# Antibody Fv designs against Sphingomonas phytoene synthase

The target, phytoene synthase from Sphingomonas: MFNIDDAMADVVLKARDPALAAIKLAWWREQLQALDVTPPPAEPRLRAVSDHLIRNGVSGEQVSALEDGWLGVLHRDFDSASARGLILFGLLAQLLGEQKTEFQDLGRAWARADLARRTGETEWLRQGERTRVRVRRRMRPLTALAALALRDEERGFPLEPERTPGRSWALLRHRVSGRL

The starting Fv, numbered sequentially along each chain: VH: EVKLHQSGAELVNPGASVKISCKAPGYTFTVPTMEWVKQRPGHGLEWIGEINLSVGYTNYNEKFKDKATFTADTSSNTAYMQLSSLTSDDSAVYYCAKRSIIYWGQGTTVTVSS VL: DIELTQSPSSMYASLGERVTITCKASQDVVIYLNWFQQKPGKSPKTLIYHASKLADGVPSRFSGSGSGQDYSLIISSLEFEDMGIYYCLQYWKKPRTFGGGTKLELK

The two are predicted to dock like this:
Amino acid sequence: MFNIDDAMADVVLKARDPALAAIKLAWWREQLQALDVTPPPAEPRLRAVSDHLIRNGVSGEQVSALEDGWLGVLHRDFDSASARGLILFGLLAQLLGEQKTEFQDLGRAWARADLARRTGETEWLRQGERTRVRVRRRMRPLTALAALALRDEERGFPLEPERTPGRSWALLRHRVSGRL
Amino acid sequence: EVKLHQSGAELVNPGASVKISCKAPGYTFTVPTMEWVKQRPGHGLEWIGEINLSVGYTNYNEKFKDKATFTADTSSNTAYMQLSSLTSDDSAVYYCAKRSIIYWGQGTTVTVSS
Amino acid sequence: DIELTQSPSSMYASLGERVTITCKASQDVVIYLNWFQQKPGKSPKTLIYHASKLADGVPSRFSGSGSGQDYSLIISSLEFEDMGIYYCLQYWKKPRTFGGGTKLELK
Repeated sequence: MFNIDDAMADVVLKARDPALAAIKLAWWREQLQALDVTPPPAEPRLRAVSDHLIRNGVSGEQVSALEDGWLGVLHRDFDSASARGLILFGLLAQLLGEQKTEFQDLGRAWARADLARRTGETEWLRQGERTRVRVRRRMRPLTALAALALRDEERGFPLEPERTPGRSWALLRHRVSGRL
Repeated sequence: EVKLHQSGAELVNPGASVKISCKAPGYTFTVPTMEWVKQRPGHGLEWIGEINLSVGYTNYNEKFKDKATFTADTSSNTAYMQLSSLTSDDSAVYYCAKRSIIYWGQGTTVTVSS
Repeated sequence: DIELTQSPSSMYASLGERVTITCKASQDVVIYLNWFQQKPGKSPKTLIYHASKLADGVPSRFSGSGSGQDYSLIISSLEFEDMGIYYCLQYWKKPRTFGGGTKLELK
């Protein structure tokens, strides 16, 4: 799923023309929707969705909802843009057998920090609703991304460089304790 | 082709609430977002809002924020819309539709007696 | 909110005639525009999505064109079953908004 999200990010964030970006987003949505009824094309990311997500009960239609989040980025609609993370985390939780809405805040936090890091724009990094939870060990690889996002929200700009000892410690602490 | 099945017509008193269901057939997540539309003669069509059935994300048209509440039962692939504090202005046909409003339900007529 | 203005509001046409219905948006909707048909007492049926793509099971006499703010639905050769009301819908921004409809009647 993250590879598809990255493809949509490249379409939106590297585009000079919002209309062209939107047409390319629509192409990704259609390709993902088509996976529910036809074999995947040669495109490696679409093949990965077919092989790993659809076989495990996450439909191409469900993954295609990431388009709404990226349209939110184009419109600078902060609720829709952060909901991209809610959608992505919710679908990944479904794959892991968890259908808890408790990951909504974590997904939104991840999406806000992700956009701030990709764009360098301070307006994407906003404090949101924050529920302190202890995450089950099974979910910790996914929620580790949210641990870094919450750290970015607390520290603000300038954003901490990637791969610092502080970020490494945040990941290790979360892996061991499950706390956010 | 996805066919959406809505609950039957409702006759209700002013001030009451009504809950409309919309069920997508088949497997759990073929309809990740359900959209709701109101059709009233002389007033055209109005978008009420949406719910993502997989994750429960909701977004409401501001005109309907205090009128409509969306819920979902992901195990049955069913979306619900509750309309509260009913008045005669709420008498209409209500449709559910699949994301991007491509596939439509059959409609649910709500009649508020006065 | 994005306002959609359909023209004409109603029309009469003969079997076999080419029919064109227009939808003008108050702002650019970037091909995020659908056309649907509603017959009396029936639920809506989508004909065209993404401005120009034919929905599954819709006859090829239907086509859509346009971009930006100006969109058209075209019926190349009108058939008896094409009577009804035609609507445009934008889903570029929320709230989603609808055209006022075009009533198509046979002569």

All structures and outcomes here were computed by structure prediction, and none was measured in an assay.

## Trial 1: VH Ser100→Tyr / VL Val29→Ile

For this pair, predicted binding was higher than for the starting design, and it became the reference. VH Ser100, in CDR-H3, had made no persistent contact, whereas tyrosine packed against target Arg29 and Glu67 and hydrogen-bonded to the latter. Its reach probably helped, since VL position 29 stayed off the target, although the replacements were not separated. Target Asp68 also exchanged salt-bridge partners, from VH Arg99 to VL Lys94.

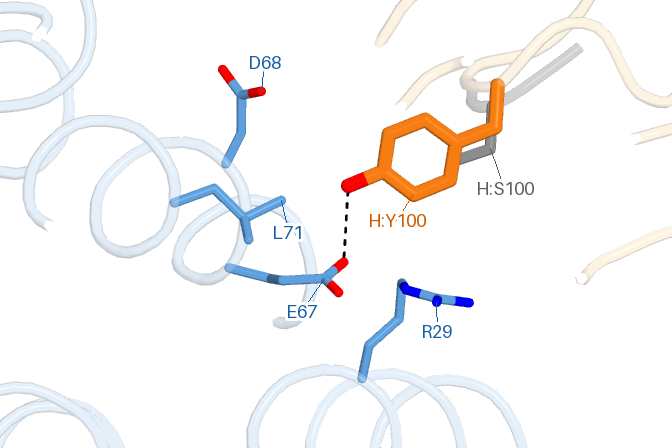
VH Ser100→Tyr near target Arg29, Glu67 and Asp68, with the old side chain gray, the new one orange and target residues blue. Each close-up shows one of several predicted models, with close polar atoms joined by dashes; the discussion ignores those that don't recur across predictions.

## Trial 2: VH Asn59→Ser / VL Tyr32→Ile

The predicted effect was strongly unfavorable, and no reliable complex emerged. In the reference, VL Tyr32 of CDR-L1 packed against target Ala22 and Leu71 and hydrogen-bonded to Glu67 and the Ala22 backbone. VH Asn59 only grazed target Asp79 and Ser80, so losing the tyrosine seemed the likelier cause.

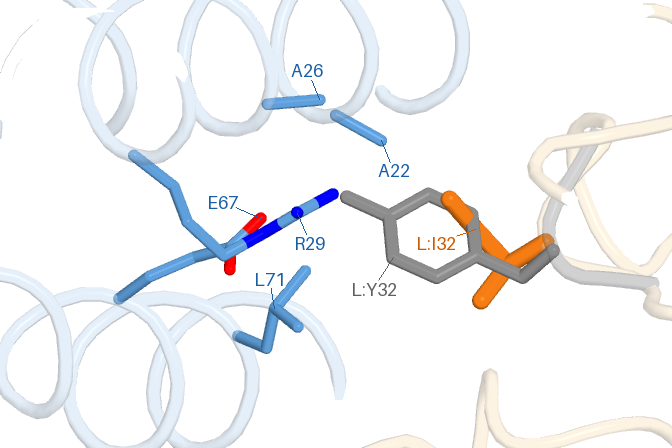
VL Tyr32→Ile near target Ala22, Glu67 and Leu71.

## Trial 3: VH Phe29→Ser / VH Val55→Phe / VL Val30→Ile / VL Tyr32→Phe

Against the target, this form was predicted to perform far worse than the reference. VH Phe55, in CDR-H2, extended valine's contacts with target Leu86, Ile87 and Gly90 to Leu91 and Lys100, but the pose shifted. VL Phe32, lacking the hydroxyl, kept only its packing against target Ala22. VL Ile30 lost target Ile23, while VH position 29 remained uninvolved. Polar links to target Asp79 and Glu30 also disappeared, so the extra hydrophobic contact may have come at the expense of overall fit.

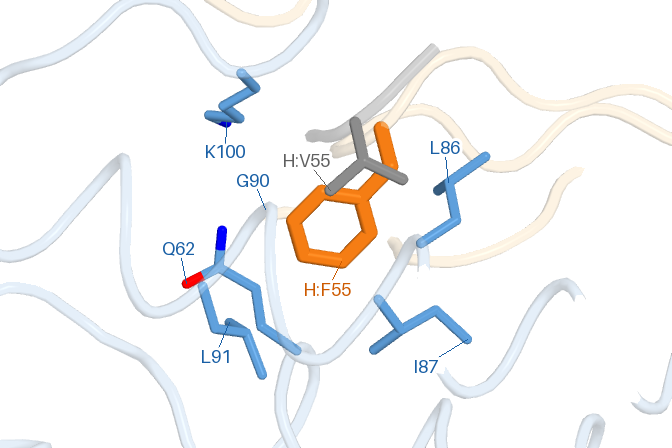
VH Val55→Phe near target Leu86, Ile87, Gly90 and Leu91.

## Trial 4: VH Gly56→Ala / VH Tyr57→Pro / VL Lys93→Arg / VL Arg96→Tyr

Following these replacements, predicted binding was sharply reduced. VH Tyr57 had hydrogen-bonded to target Asp79 and lain against Ala83 and Leu86; proline retained only Leu86 and, with the neighboring glycine gone, may have constrained CDR-H2. VL Arg93 added a hydrogen bond to the target His75 backbone, evidently without compensating. VL Tyr96, like the arginine, only brushed target Asp68, but removed a positive charge beside it.

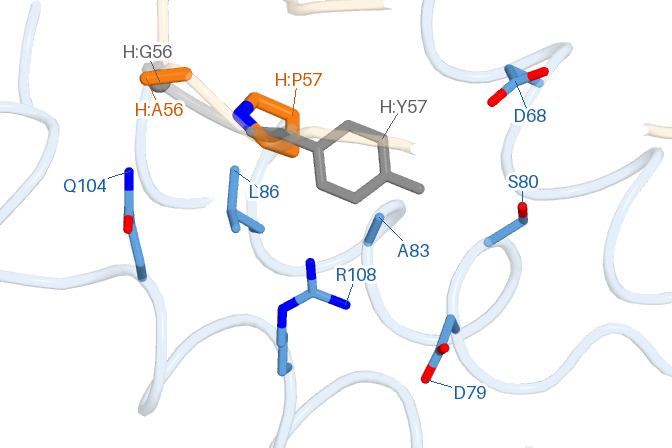
VH Tyr57→Pro / VH Gly56→Ala near target Asp79, Ala83, Leu86 and Gln104.

## Trial 5: VH Ser54→Thr / VL Lys93→Phe

The binder bearing this pair fell far short of the reference in the prediction, and could not be placed with confidence. VH Ser54 had packed against and hydrogen-bonded to target Gln62, while VL Lys93 rested on target His75. Threonine's extra methyl might have crowded the former site, or a rigid ring might have suited the latter poorly.

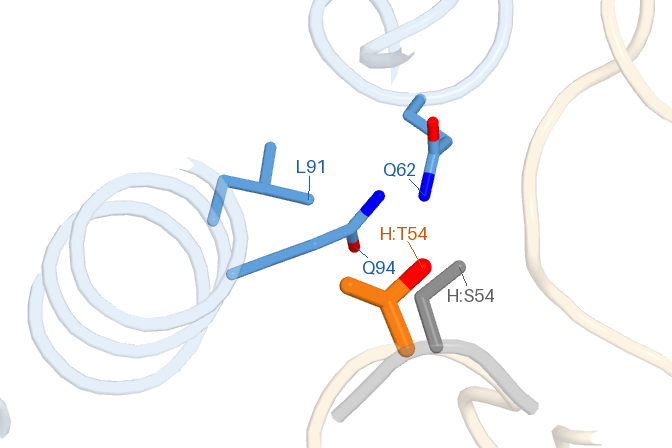
VH Ser54→Thr near target Gln62, with the variant laid onto the earlier design's pose.

## Trial 6: VH Val55→Phe / VH Gly56→Asp / VL Val30→Ile / VL Tyr32→Phe

For this combination, predicted binding was much lower, with no trustworthy pose. It repeated both phenylalanines of trial 3, enlarging the side chain against target Leu86 and Ile87 and removing the hydroxyl near Glu67. It also put a charge at VH position 56, where glycine had skimmed target Gln104. Suspicion fell on the shared replacements without singling one out.

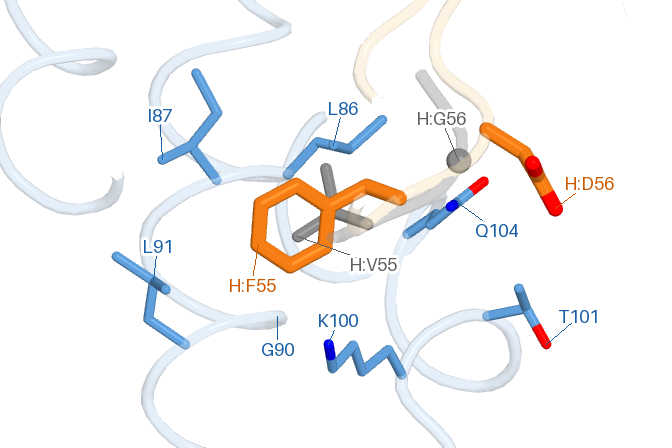
VH Val55→Phe / VH Gly56→Asp near target Leu86, Ile87 and Gln104.

## Trial 7: VH Asn52→Tyr / VL His50→Tyr

The computed effect on binding was unfavorable. Both original residues had been marginal at the interface. VH Tyr52 now packed against target Ala65, Asp68 and Ile87 and hydrogen-bonded to Asp68, while VL Tyr50 packed against and hydrogen-bonded to target Arg29. These added contacts did not explain the decline.

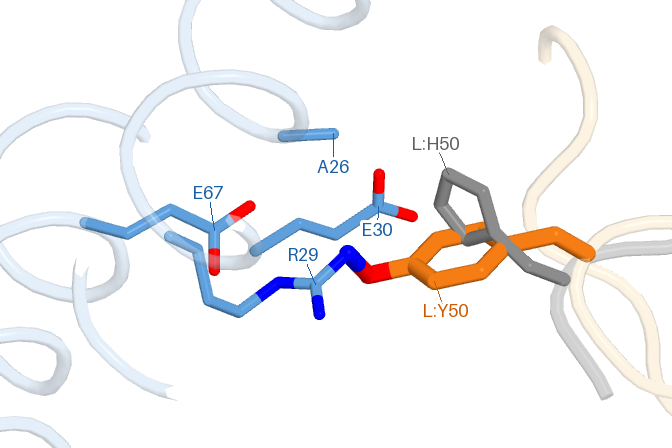
VL His50→Tyr near target Ala26, Arg29 and Glu30.

## Trial 8: VH Phe29→Ser / VH Ile102→Met

Against the target, this form was predicted to do better and became the reference. Neither old side chain had held a steady contact in the previous reference. VH Ser29 just reached target Ser59 and Gln62, and VH Met102 stayed clear. Elsewhere, VH Asn59 gained a hydrogen bond to target Asp79, suggesting an indirect benefit through loop positioning.

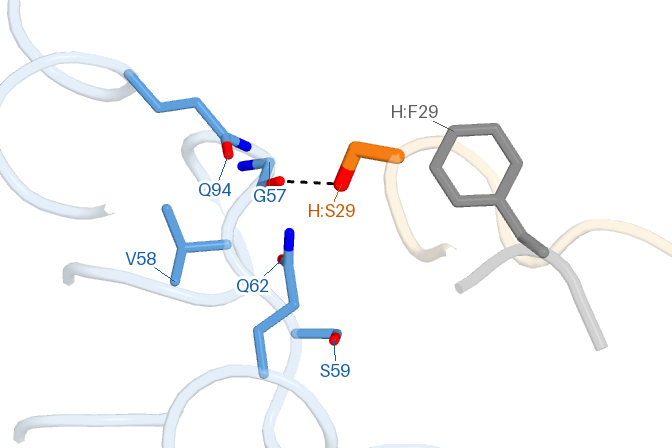
VH Phe29→Ser near target Ser59 and Gln62, with the old binder laid onto the new pose.

## Trial 9: VH Arg99→His / VH Tyr100→Asp

Following these CDR-H3 replacements, modelled binding dropped steeply. VH Arg99 had formed a salt bridge with target Glu67 and hydrogen bonds with Ser64; histidine turned to target Gln33 and Glu61 instead. VH Asp100 paired with target Arg29, but gave up tyrosine's hold on Glu67 and sat near the like-charged Asp68. Making the loop more negative probably suited this acidic patch badly.

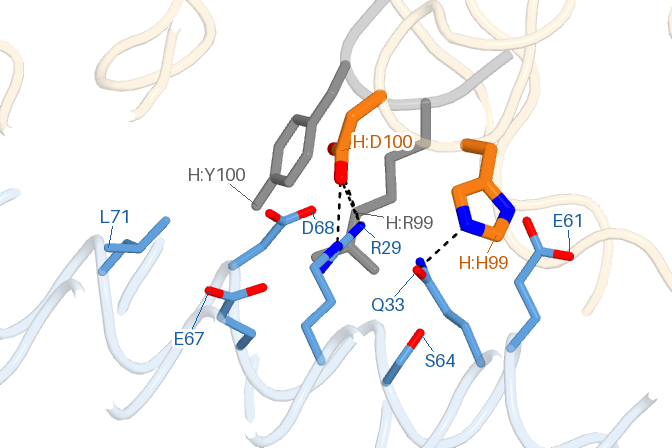
VH Arg99→His / VH Tyr100→Asp near target Arg29, Glu67 and Asp68.

## Trial 10: VH Pro32→Arg / VL Tyr32→Phe

The binder bearing this pair was predicted to underperform the reference by a wide margin, and its placement was unreliable. VH Pro32, in CDR-H1, had packed against target Glu61, where arginine offered a complementary charge but perhaps too much bulk. VL Phe32 again lacked the hydroxyl for hydrogen bonding. Either could have been responsible.

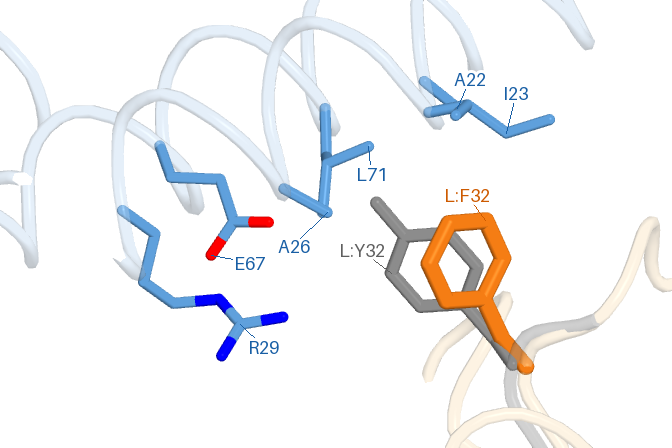
VL Tyr32→Phe near target Ala22, Glu67 and Leu71.

## Trial 11: VH Thr30→Ser / VH Tyr100→Gln / VL Tyr49→Met / VL Lys93→Gln

For this set, predicted binding was lower. VH Gln100 hydrogen-bonded to target Arg29 and Glu67 but no longer packed against Glu67. VH Ser30 settled against target Glu61, VL Gln93 stayed on His75, and framework VL Met49 lost tyrosine's faint contact with Glu30. The salt bridges from VL Lys53 to target Glu30 and VL Lys94 to Asp68 vanished, as did the VH Asn59 hydrogen bond. Those losses, and that of the ring, may have outweighed the gains.

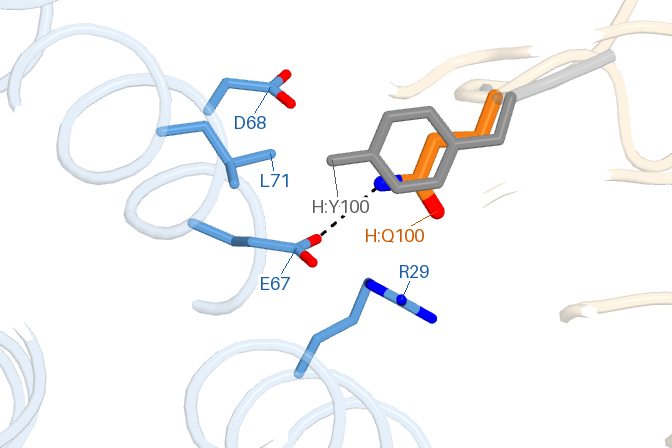
VH Tyr100→Gln near target Arg29 and Glu67.

## Trial 12: VH Pro32→Ala / VH Leu53→Val / VL Val30→Ile / VL Leu33→Phe

The predicted effect was favorable, and this design became the reference. VH Ala32 kept proline's contact with target Glu61, VL Ile30 kept valine's with Ala19 and Ile23, and the other two positions stayed off the target. The unchanged contacts left the gain unexplained, although subtler loop packing was possible. VL Ile30 had also appeared in trials 3 and 6, a reminder that a poor combination can contain an acceptable replacement.

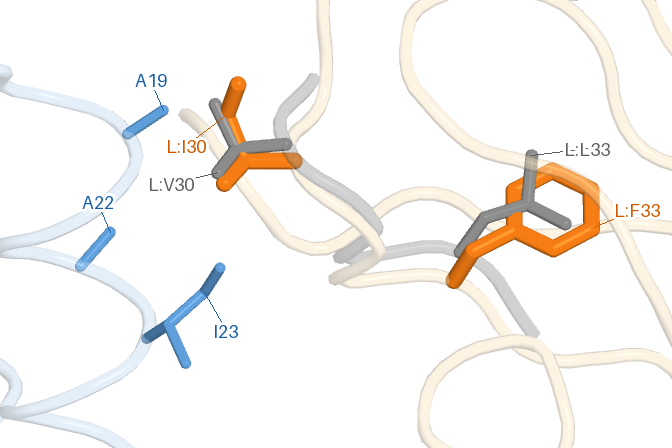
VL Val30→Ile / VL Leu33→Phe near target Ala19, Ala22 and Ile23.

## Trial 13: VH Glu50→Asn / VH Tyr57→Trp / VL Tyr32→Pro / VL Lys93→His

Against the target, this form was predicted to fare far worse than the reference, with no dependable complex. Neutralizing VH Glu50 should have relieved its repulsion with target Asp68. However, the set also replaced the tyrosines that hydrogen-bonded to target Asp79 and Glu67, and the lysine against His75, which could have masked any benefit.

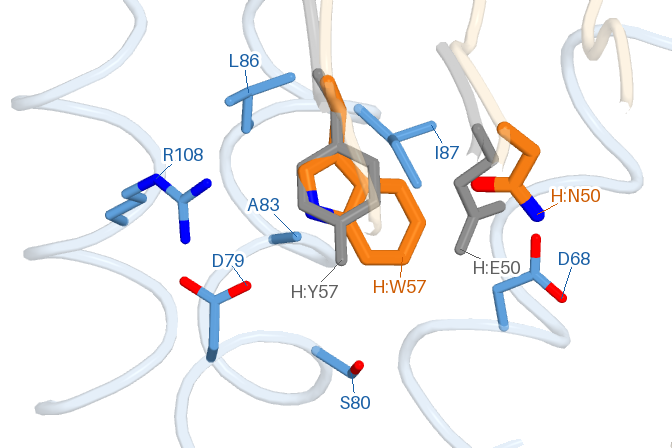
VH Tyr57→Trp / VH Glu50→Asn near target Asp68, Asp79, Ala83 and Leu86.

## Trial 14: VH Ala32→Pro / VH Tyr100→Ser / VH Met102→Ile / VL Tyr32→Arg

Following these replacements, predicted binding was greatly reduced. VL Arg32 preserved tyrosine's contacts with target Ala22 and Leu71 and formed a salt bridge with Glu67. The VH changes all restored starting residues: Pro32 added contact with target Gln62, Ile102 touched nothing, and Ser100 hydrogen-bonded to target Arg29 but lost the packing there and the bond to Glu67. VH Asn59 also released target Asp79. Undoing earlier gains may therefore have mattered as much as the arginine.

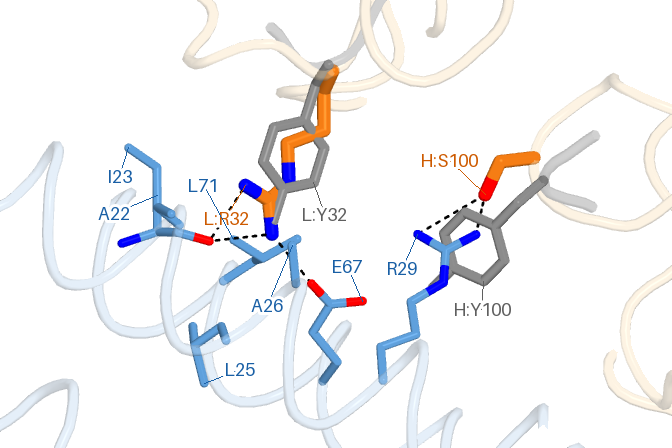
VL Tyr32→Arg / VH Tyr100→Ser near target Ala22, Arg29, Glu67 and Leu71.

## Trial 15: VH Tyr57→Thr / VL Ile31→Phe

The binder bearing this pair underperformed the reference in the prediction. VL Phe31 packed against target Ile23, which isoleucine had only grazed. VH Thr57 retained target Leu86 but lost Ala83 and Asp79, presumably because its hydroxyl lacked tyrosine's reach. Nearby, VH Asn59 lost target Asp79 and VH Val55 lost Leu86, suggesting a loosening of CDR-H2.

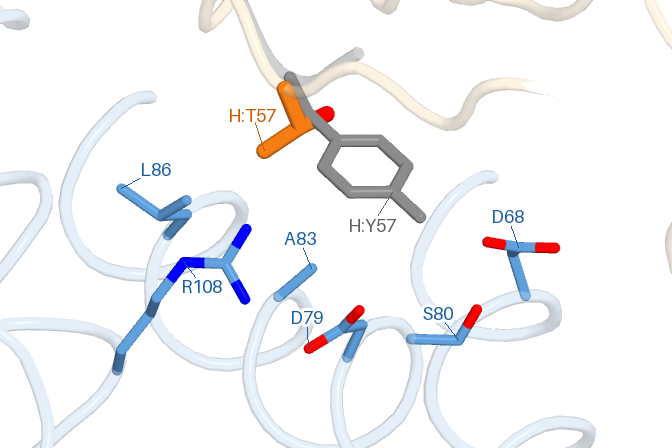
VH Tyr57→Thr near target Asp79, Ala83 and Leu86.

## The resulting design

The best design came from trial 12 and carried the replacements of trials 1, 8 and 12. Its modelled interface was confident, and it was predicted to bind far better than the starting Fv.

Its sequence: VH: EVKLHQSGAELVNPGASVKISCKAPGYTSTVATMEWVKQRPGHGLEWIGEINVSVGYTNYNEKFKDKATFTADTSSNTAYMQLSSLTSDDSAVYYCAKRYIMYWGQGTTVTVSS VL: DIELTQSPSSMYASLGERVTITCKASQDIIIYFNWFQQKPGKSPKTLIYHASKLADGVPSRFSGSGSGQDYSLIISSLEFEDMGIYYCLQYWKKPRTFGGGTKLELK

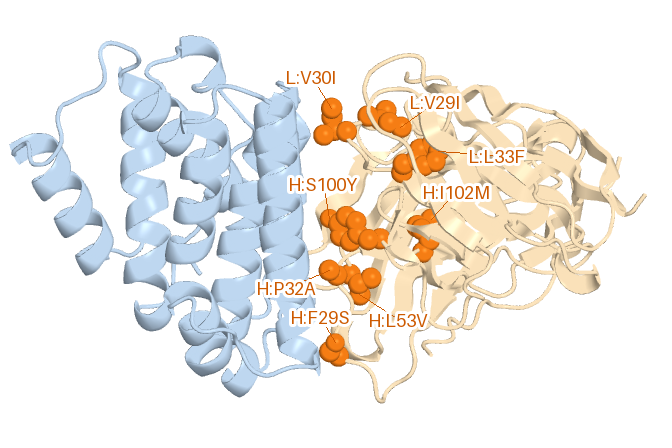
The whole final complex, with the target pale blue, the binder pale orange and side chains that differ from the start as orange spheres.

## What the target wants from a binder

The predictions favored tyrosines that combined packing with hydrogen bonding on this largely helical surface: VL Tyr32 against target Ala22, Leu71 and Glu67, VH Tyr100 against Arg29 and Glu67, and VH Tyr57 against Ala83, Leu86 and Asp79. Every design that replaced one of them scored lower, though always alongside other changes.

The target's acidic residues favored positive partners: VH Lys98 for Glu61, VL Lys53 for Glu30, and VH Arg99, VL Lys94 and VL Arg96 for Asp68. Compact side chains suited VH Ala32 at target Glu61, VH Ser54 at Gln62 and VH Val55 on the hydrophobic patch around Leu86 and Ile87. VL Ile30 covered target Ala19 and Ile23, while VL Trp92 and Lys93 held His75.

The predictions argued against added negative charge near target Asp68, extra bulk at VH positions 32 and 52 or the tip of CDR-H2, and new contacts gained at the cost of established polar ones. With those anchors intact, they favored some modest changes at the edge of the interface or outside it.